# Designing a nanobody against an HPF/RaiA family protein

The target is a bacterial ribosome-associated protein of the HPF/RaiA family.

Target sequence: MKVQINTDNHVQHDESLTRHVESAVASALDRFGDQVTRVEVHVRDKNGGKTGGNDKHCMMEARLEGLPPMTASEDADSVASAVSGAARKLQRVLDHALGRLTH

Starting nanobody, numbered sequentially along the chain: EVQLVESGGGLVQPGGSLRLSCAASGFISEDSLLSWVRQAPGKGLEWVATILIEFDKIDYVDSVKGRFTISRDNAKKSLYLQMNSLRAEDTAVYYCAKRDFDSYEFDSRGQGTLVTVSS

In silico complex, binder last:
Amino acid sequence: MKVQINTDNHVQHDESLTRHVESAVASALDRFGDQVTRVEVHVRDKNGGKTGGNDKHCMMEARLEGLPPMTASEDADSVASAVSGAARKLQRVLDHALGRLTH
Amino acid sequence: EVQLVESGGGLVQPGGSLRLSCAASGFISEDSLLSWVRQAPGKGLEWVATILIEFDKIDYVDSVKGRFTISRDNAKKSLYLQMNSLRAEDTAVYYCAKRDFDSYEFDSRGQGTLVTVSS
């Protein structure tokens, strides 16, 4: 699965961010195997660099072979938390969309 | 809350073009996806194209890539699908649909507009 990361002008796209995103995506989505071909990750600062709680926004889009893309997003106080939260939400969206929920 | 109405379908020869329109009533937030989906006779729903409003991110199913173009006009609250180089397999009822980012289901869908591609 390919991971693409996009950031706005107010979020640093450095090696630490890349590593965290790839780890969060792998941990959340490895269970889906080859069904997910690409994940696009978008990270932005909702306040344009201004102070304010819950101002980091992460949206993830998973491309699925033969199925519509699925998305999830998370707002958090830090980029790391927004990324981790979005990945967990995306896992739940994919579980339901693919009918893999046991509950 | 949001009502969607599709229009622009019709009968067209292979290789022809049509432009579908979808008029939205109500507010569509930035954390929404607007999609075109279609249903061929006797088949299930097939996803065609999506625009993610927040990032203006556009995705297409591979079978229409290069032939179809999704777009929208915020002022008119409208979504469009320009369909070029139409093929018989594009024959379907086309629906405009909306979904929020964290949802696995569309929360709004129109009644559909029929596109028939026949020689």
């Amino acid at each position: 699965m390919k991971v693409q990361i996009n950031t706005d002008n107010h979020v640093q796209h450095d090696e630490s961010l890349t590593r965290h995103v790839e780890s969060a995506v792998a941990s959340a989505l490895d269970r889906f195997g080859d069904q997910v071909t690409r994940v696009e990750v978008h990270v932005r600062d909702k306040n344009g660099g201004k102070t304010g709680g819950n101002d980091k926004h992460c949206m993830m889009e998973a491309r699925l072979e033969g199925l519509p893309p699925m998305t999830a997003s998370e707002d958090a106080d830090s980029v790391a938390s927004a990324v981790s939260g979005a990945a967990r939400k995306l896992q739940r969206v994919l579980d339901h969309a693919l009918g893999r929920l046991t509950h | 809350e949001v009502q969607l109405v599709e229009s622009g379908g019709g009968l067209v020869q292979p290789g022809g073009s049509l432009r579908l329109s979808c008029a939205a009533s109500g507010f569509i937030s930035e954390d929404s996806l607007l999609s075109w989906v279609r249903q061929a006779p006797g088949k299930g729903l097939e996803w065609v194209a999506t625009i993610l409003i927040e990032f203006d991110k556009i995705d297409y199913v591979d079978s229409v890539k290069g032939r179809f173009t999704i777009s929208r006009d915020n002022a008119k609250k409208s979504l469009y699908l320009q369909m070029n180089s139409l093929r018989a397999e594009d024959t379907a009822v086309y629906y405009c649909a909306k979904r929020d980012f964290d949802s696995y289901e569309f929360d709004s869908r129109g009644q559909g507009t029929l596109v028939t591609v026949s020689s």

All structures and binding outcomes described here come from computation, and none has been measured.

## Round 1

The CDR3 replacements F101H and Y104P are together predicted to be beneficial. F101 lies against target M59 and T71, with backbone hydrogen bonds to T71 and A72. Histidine gives up those bonds but makes its own to T71 and extends the packing to target A72 and S73. Proline keeps the tyrosine's contact with target helix residue H96 and adds A97. Broader packing may explain the gain, though neither replacement can be credited alone. This variant becomes the parent, the design on which new replacements are made.

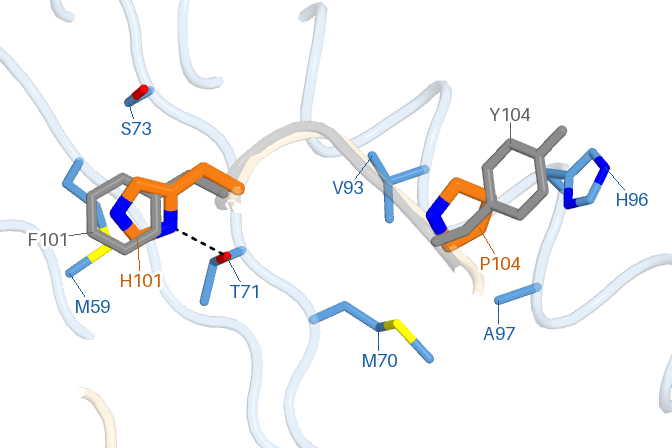
F101H and Y104P near target M59, T71, S73, H96 and A97, with old side chains in gray, new ones in orange and target residues in blue. Each close-up shows one of several predicted models, with close polar atoms joined by dashes; the text goes by what most predictions agree on, which may be fewer bonds.

## Round 2

With L33Q, K57H and D102M, the nanobody is expected to be a much weaker binder, and the parent stays. Q33 and the new H57 form hydrogen bonds to the target, but the salt bridges from binder K57 to target E40 and E61, and from binder D102 to target K89, disappear. Binder E54 also loses its bridge to target R44. Neutral contacts seem a poor substitute for these charge pairs.

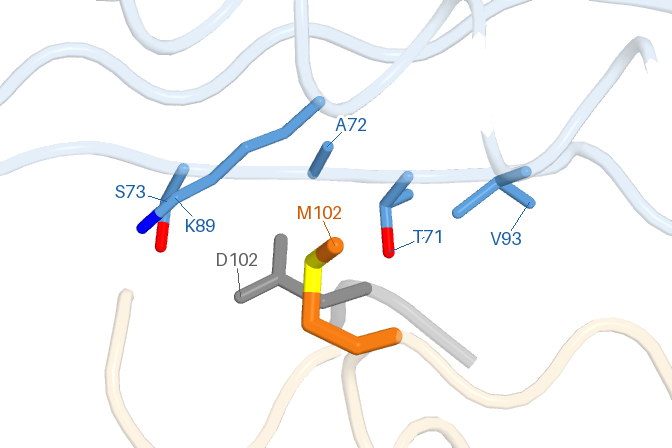
D102M beside target T71, A72, S73 and K89.

## Round 3

L33Y, F55H and S103I underperform badly in silico and are dropped. In the parent, L33 rests on target T71, F55 covers target H42 and M59, and S103 grazes target T71 and V93. The variant cannot be placed reliably on the target, so no new contacts explain the loss.

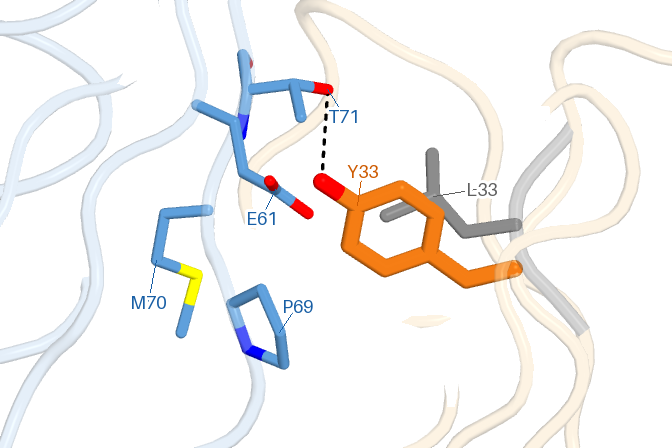
L33Y with target E61, P69, M70 and T71.

## Round 4

L52I and I53V, both in CDR2, are predicted to strengthen binding. Isoleucine branches closer to the backbone than leucine, and position 52 shifts its packing from target M59 to E61. Position 53 has no lasting target contact before or after. A subtle improvement in fit or loop shape is plausible, and both replacements pass into the parent.

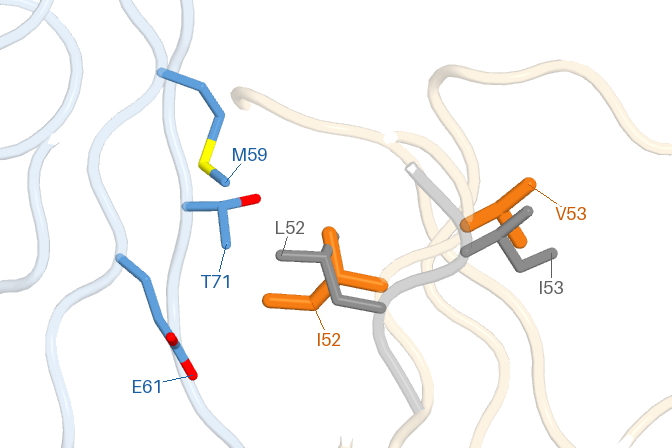
L52I and I53V with target M59, E61 and T71.

## Round 5

The combination of F55I, E105Y and F106Y is computed to be favorable and becomes the parent. I55 covers target H42 and M59 as phenylalanine did, suggesting that this patch needs no aromatic ring. Position 105 trades a salt bridge with target R100 for a light touch on H96, while Y106 brushes target P68. Elsewhere, binder I52, E54 and K57 gain packing on target P69, M59 and E61, respectively, so a snugger CDR2 may contribute.

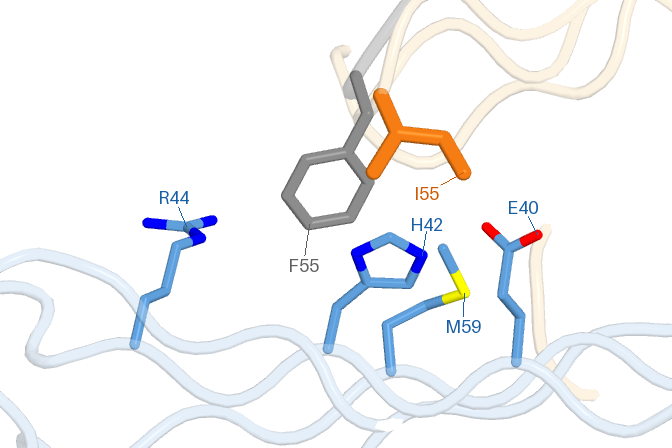
F55I among target E40, H42, R44 and M59.

## Round 6

E30Q, I52W and I55S are predicted to weaken binding greatly and are not kept. No trustworthy bound structure emerges. Binder E30 has no steady target contact in the parent, so suspicion falls on the two isoleucines: tryptophan may crowd target E61 and P69, and serine offers little nonpolar surface to target H42 and M59.

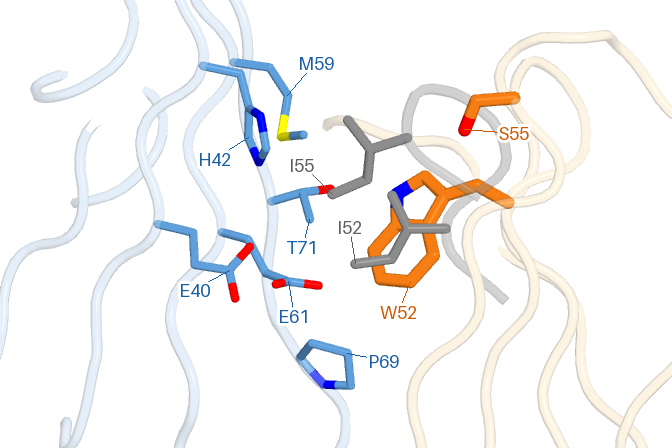
I52W and I55S with target H42, M59, E61 and P69.

## Round 7

Pairing I52W with E54I is predicted to be strongly deleterious. Tryptophan spreads over target M59, M60, E61 and T71, but binder H101 loses its packing on M59 and T71, as though displaced. I54 still touches target M59 but cannot reproduce glutamate's salt bridge to target R44 or hydrogen bond to target H57. Either disruption could outweigh the added packing. The parent stands.

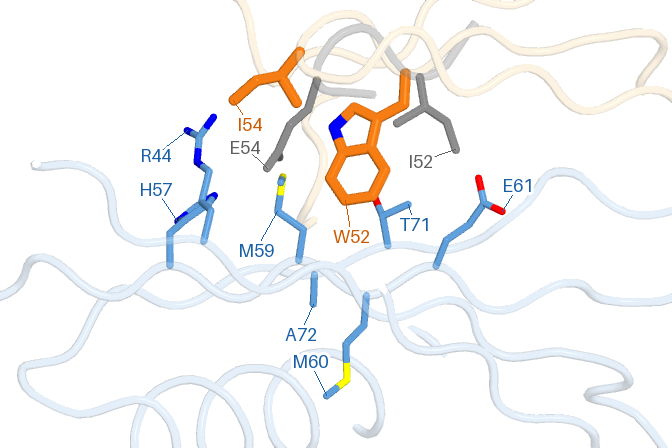
I52W and E54I near target R44, H57, M59, E61 and T71.

## Round 8

E30M with T50I is predicted to be neutral, leaving the parent unchanged. Position 30 still makes no lasting contact, and I50 sits on target P69 as threonine did. Packing is lost between binder I52 and target P69, and between binder D59 and target R63, at no evident net cost. The hydroxyl at position 50 appears dispensable.

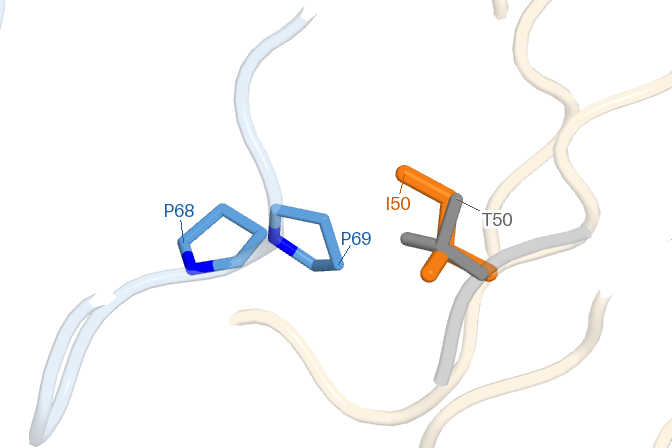
T50I beside target P68 and P69.

## Round 9

R99S, H101D and P104Y are computed to be highly unfavorable and are discarded. Serine loses arginine's hydrogen bond to the backbone of target P69. D101 hydrogen-bonds along the target strand from T71 to S73 but leaves target M59, while Y104 keeps the helix contacts and loses target M70. The new bonds may not repay the lost methionine packing and the cost of stripping water from a carboxylate.

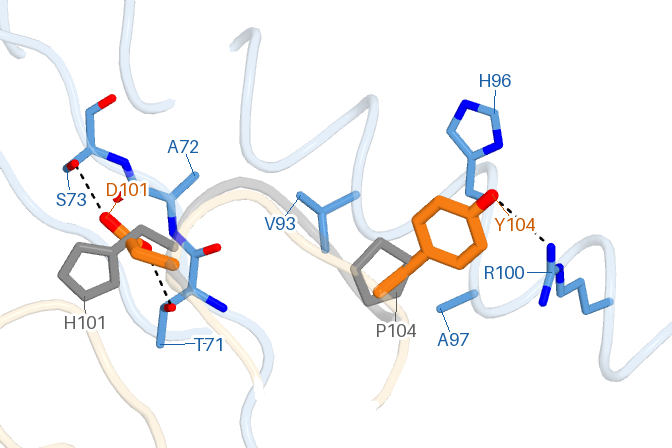
H101D and P104Y with target T71, A72, S73, V93, H96 and A97.

## Round 10

The CDR1 pair E30Y and L33I underperforms the parent in silico and is set aside. Y30 only skims target R44, and I33 reduces leucine's packing on target T71 to a glancing contact. Leucine's shape may reach this strand better than its isomer's does.

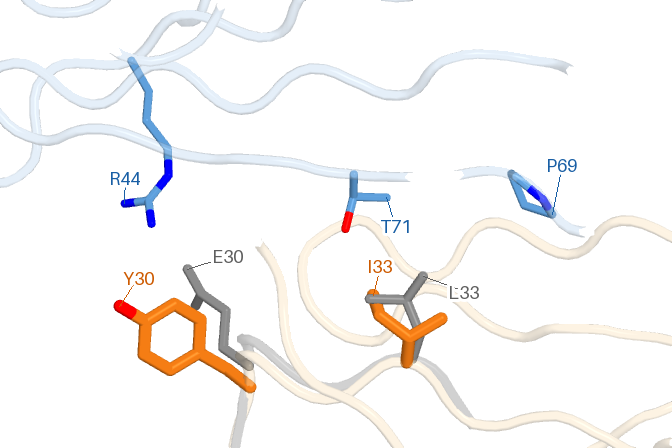
L33I and E30Y with target R44, P69 and T71.

## Round 11

R99S, H101Y and Y105E leave predicted binding about the same, so the parent is retained. The bond to the target P69 backbone is lost again, but Y101 covers the same target residues as histidine, including M59, and E105 hydrogen-bonds to target H96. Unless these contacts mask a cost of R99S, the large loss in round 9 probably owes more to H101D or P104Y.

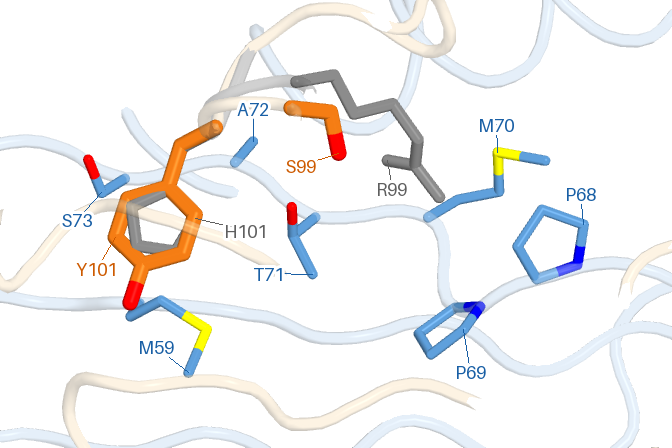
H101Y and R99S near target M59, P69, T71, A72 and S73.

## Round 12

D102Q and P104M are expected to give a weaker binder and are not adopted. Glutamine preserves the hydrogen bonds to the backbone of target T71 and S73 but, being uncharged, loses the salt bridge to K89. Methionine still meets target V93, H96 and A97, yet loses M70 and lacks proline's backbone restraint. Both charge and loop rigidity may matter.

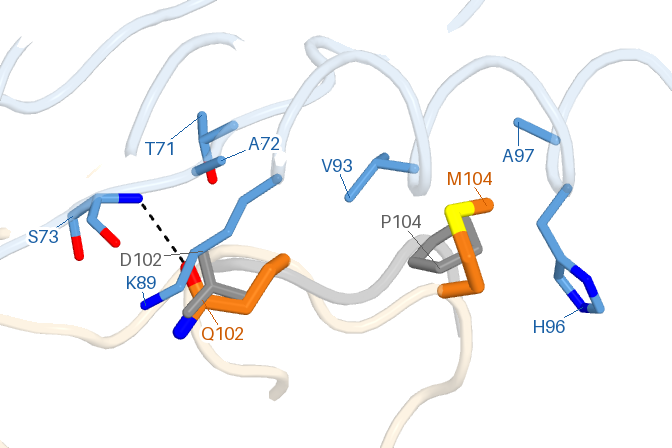
D102Q and P104M with target T71, S73, K89, V93, H96 and A97.

## Round 13

A variant carrying D59I and Y105T performs on a par with the parent in silico and does not displace it. Binder D59 forms a salt bridge with target R63 but also lies near the negative target E61. Isoleucine removes both attraction and repulsion, which may roughly cancel, and packs against target R63 and P69. T105 gives up only a faint contact with target H96.

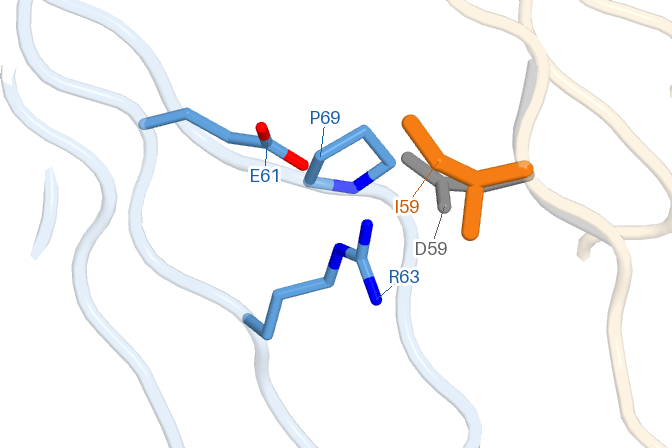
D59I among target E61, R63 and P69.

## Round 14

L33Y and I55K are predicted to weaken binding sharply, and the parent stays. Without a dependable bound structure, explanations are tentative. Tyrosine may be too large against target T71, which would also fit round 3, and lysine brings a charge to the patch formed by target H42 and M59.

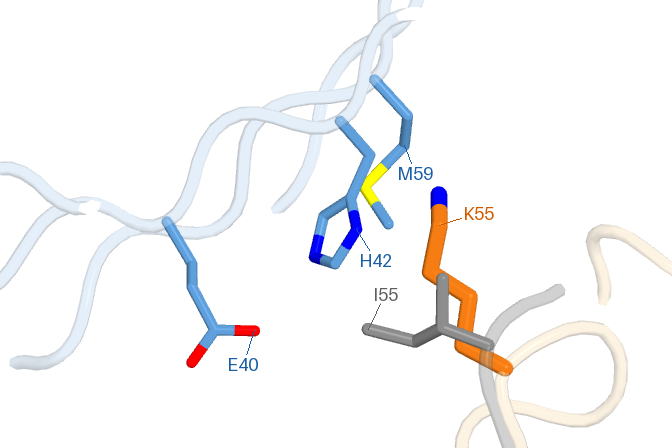
I55K, overlaid on the parent's pose, with target E40, H42 and M59.

## Round 15

T50F together with S103D is computed to be very unfavorable, and neither is kept. F50 contacts target R63 and P69, while binder W47 and I52 both lose their hold on P69. The ring may be wedging its neighbors away. D103 only grazes target V93, although a charge beside that nonpolar residue could add to the cost.

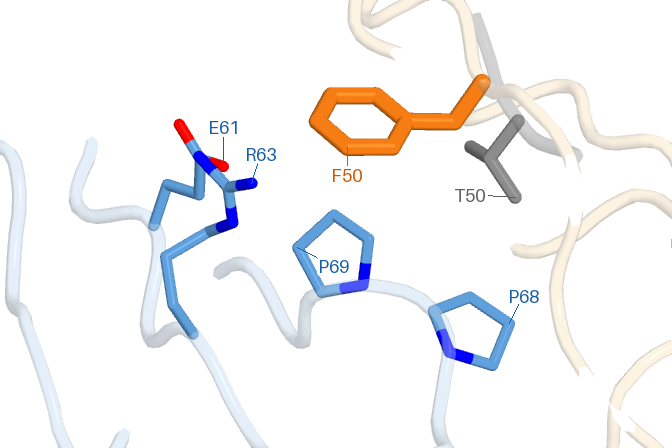
T50F near target E61, R63, P68 and P69.

## Round 16

E54H and D59Q underperform by a wide margin in silico and are rejected. H54 retains target M59 but loses the links to target R44 and H57. Q59 exchanges the salt bridge with target R63 for a hydrogen bond to target E61. Since round 13 tolerates losing that bridge, E54H is the likelier cause, consistent with round 7.

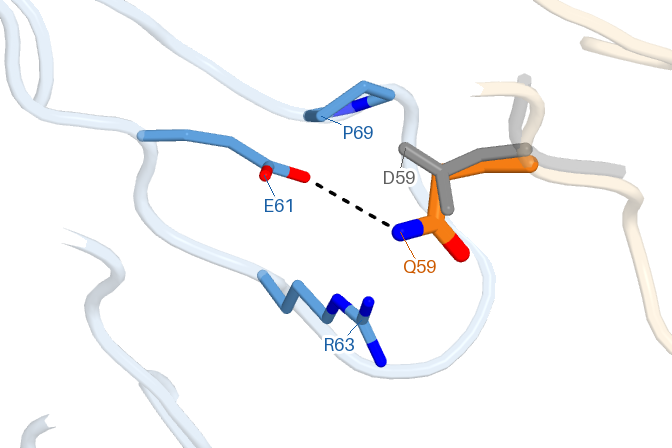
D59Q beside target E61, R63 and P69.

## Round 17

R99G and Y105S are predicted to be deleterious, so the parent remains. Neither new residue holds a target contact, and binder P104 slips off target A97. Other replacements at both positions are tolerated in rounds 11 and 13, so glycine may be loosening CDR3, though this pair cannot establish that.

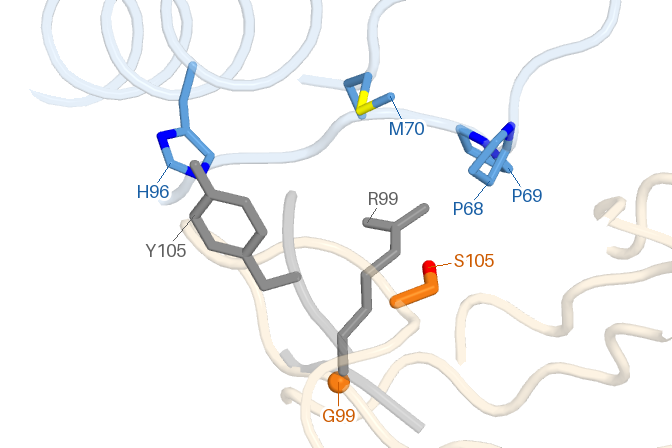
R99G and Y105S with target P68, P69, M70 and H96.

## Round 18

T50Y, I52G and R99I are expected to produce a far weaker binder and are not carried forward. All three parent residues contact target P69, and the variant has no reliable placement. Crowding at position 50 and a cavity at 52 are possible reasons.

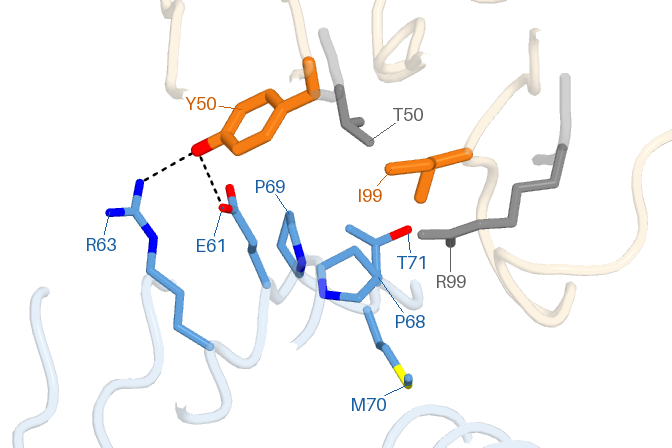
T50Y and R99I with target R63, P68, P69 and M70.

## What this target wants from a binder

The best design is the parent established in round 5, carrying L52I, I53V, F55I, H101 and P104 from round 1, E105Y and F106Y. It is expected to be a much stronger binder than the starting nanobody, and its interface is predicted with confidence.

Final sequence: EVQLVESGGGLVQPGGSLRLSCAASGFISEDSLLSWVRQAPGKGLEWVATIIVEIDKIDYVDSVKGRFTISRDNAKKSLYLQMNSLRAEDTAVYYCAKRDHDSPYYDSRGQGTLVTVSS

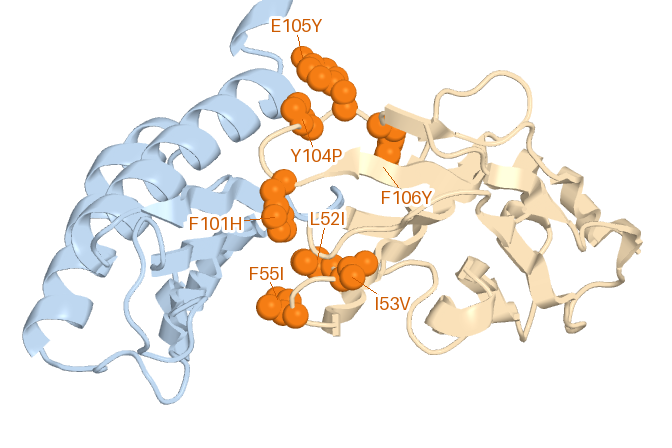
The final complex, with the target in pale blue, the binder in pale orange and side chains that differ from the start as orange spheres.

The predictions favor complementary charges: binder E54 against target R44, binder K57 against target E40 and E61, and binder D102 against target K89. They also favor moderately sized nonpolar side chains, with binder L33 on target T71, I52 on target E61 and P69, and I55 on target H42 and M59. The target loop around P69 suits binder W47 alongside a compact threonine or isoleucine at position 50.

In CDR3, the predictions favor a ring at position 101, histidine or perhaps tyrosine, spanning target M59 and T71 to S73, and proline at 104 against target M70 and the helix. Binder positions 59 and 105 appear more permissive.

Designs fare worse in silico when they remove the three favored charges, place aromatic bulk at binder positions 33, 50 or 52, make 55 polar, or put aspartate at 101 or glycine at 99. Because every round combines replacements, each of these preferences remains an inference.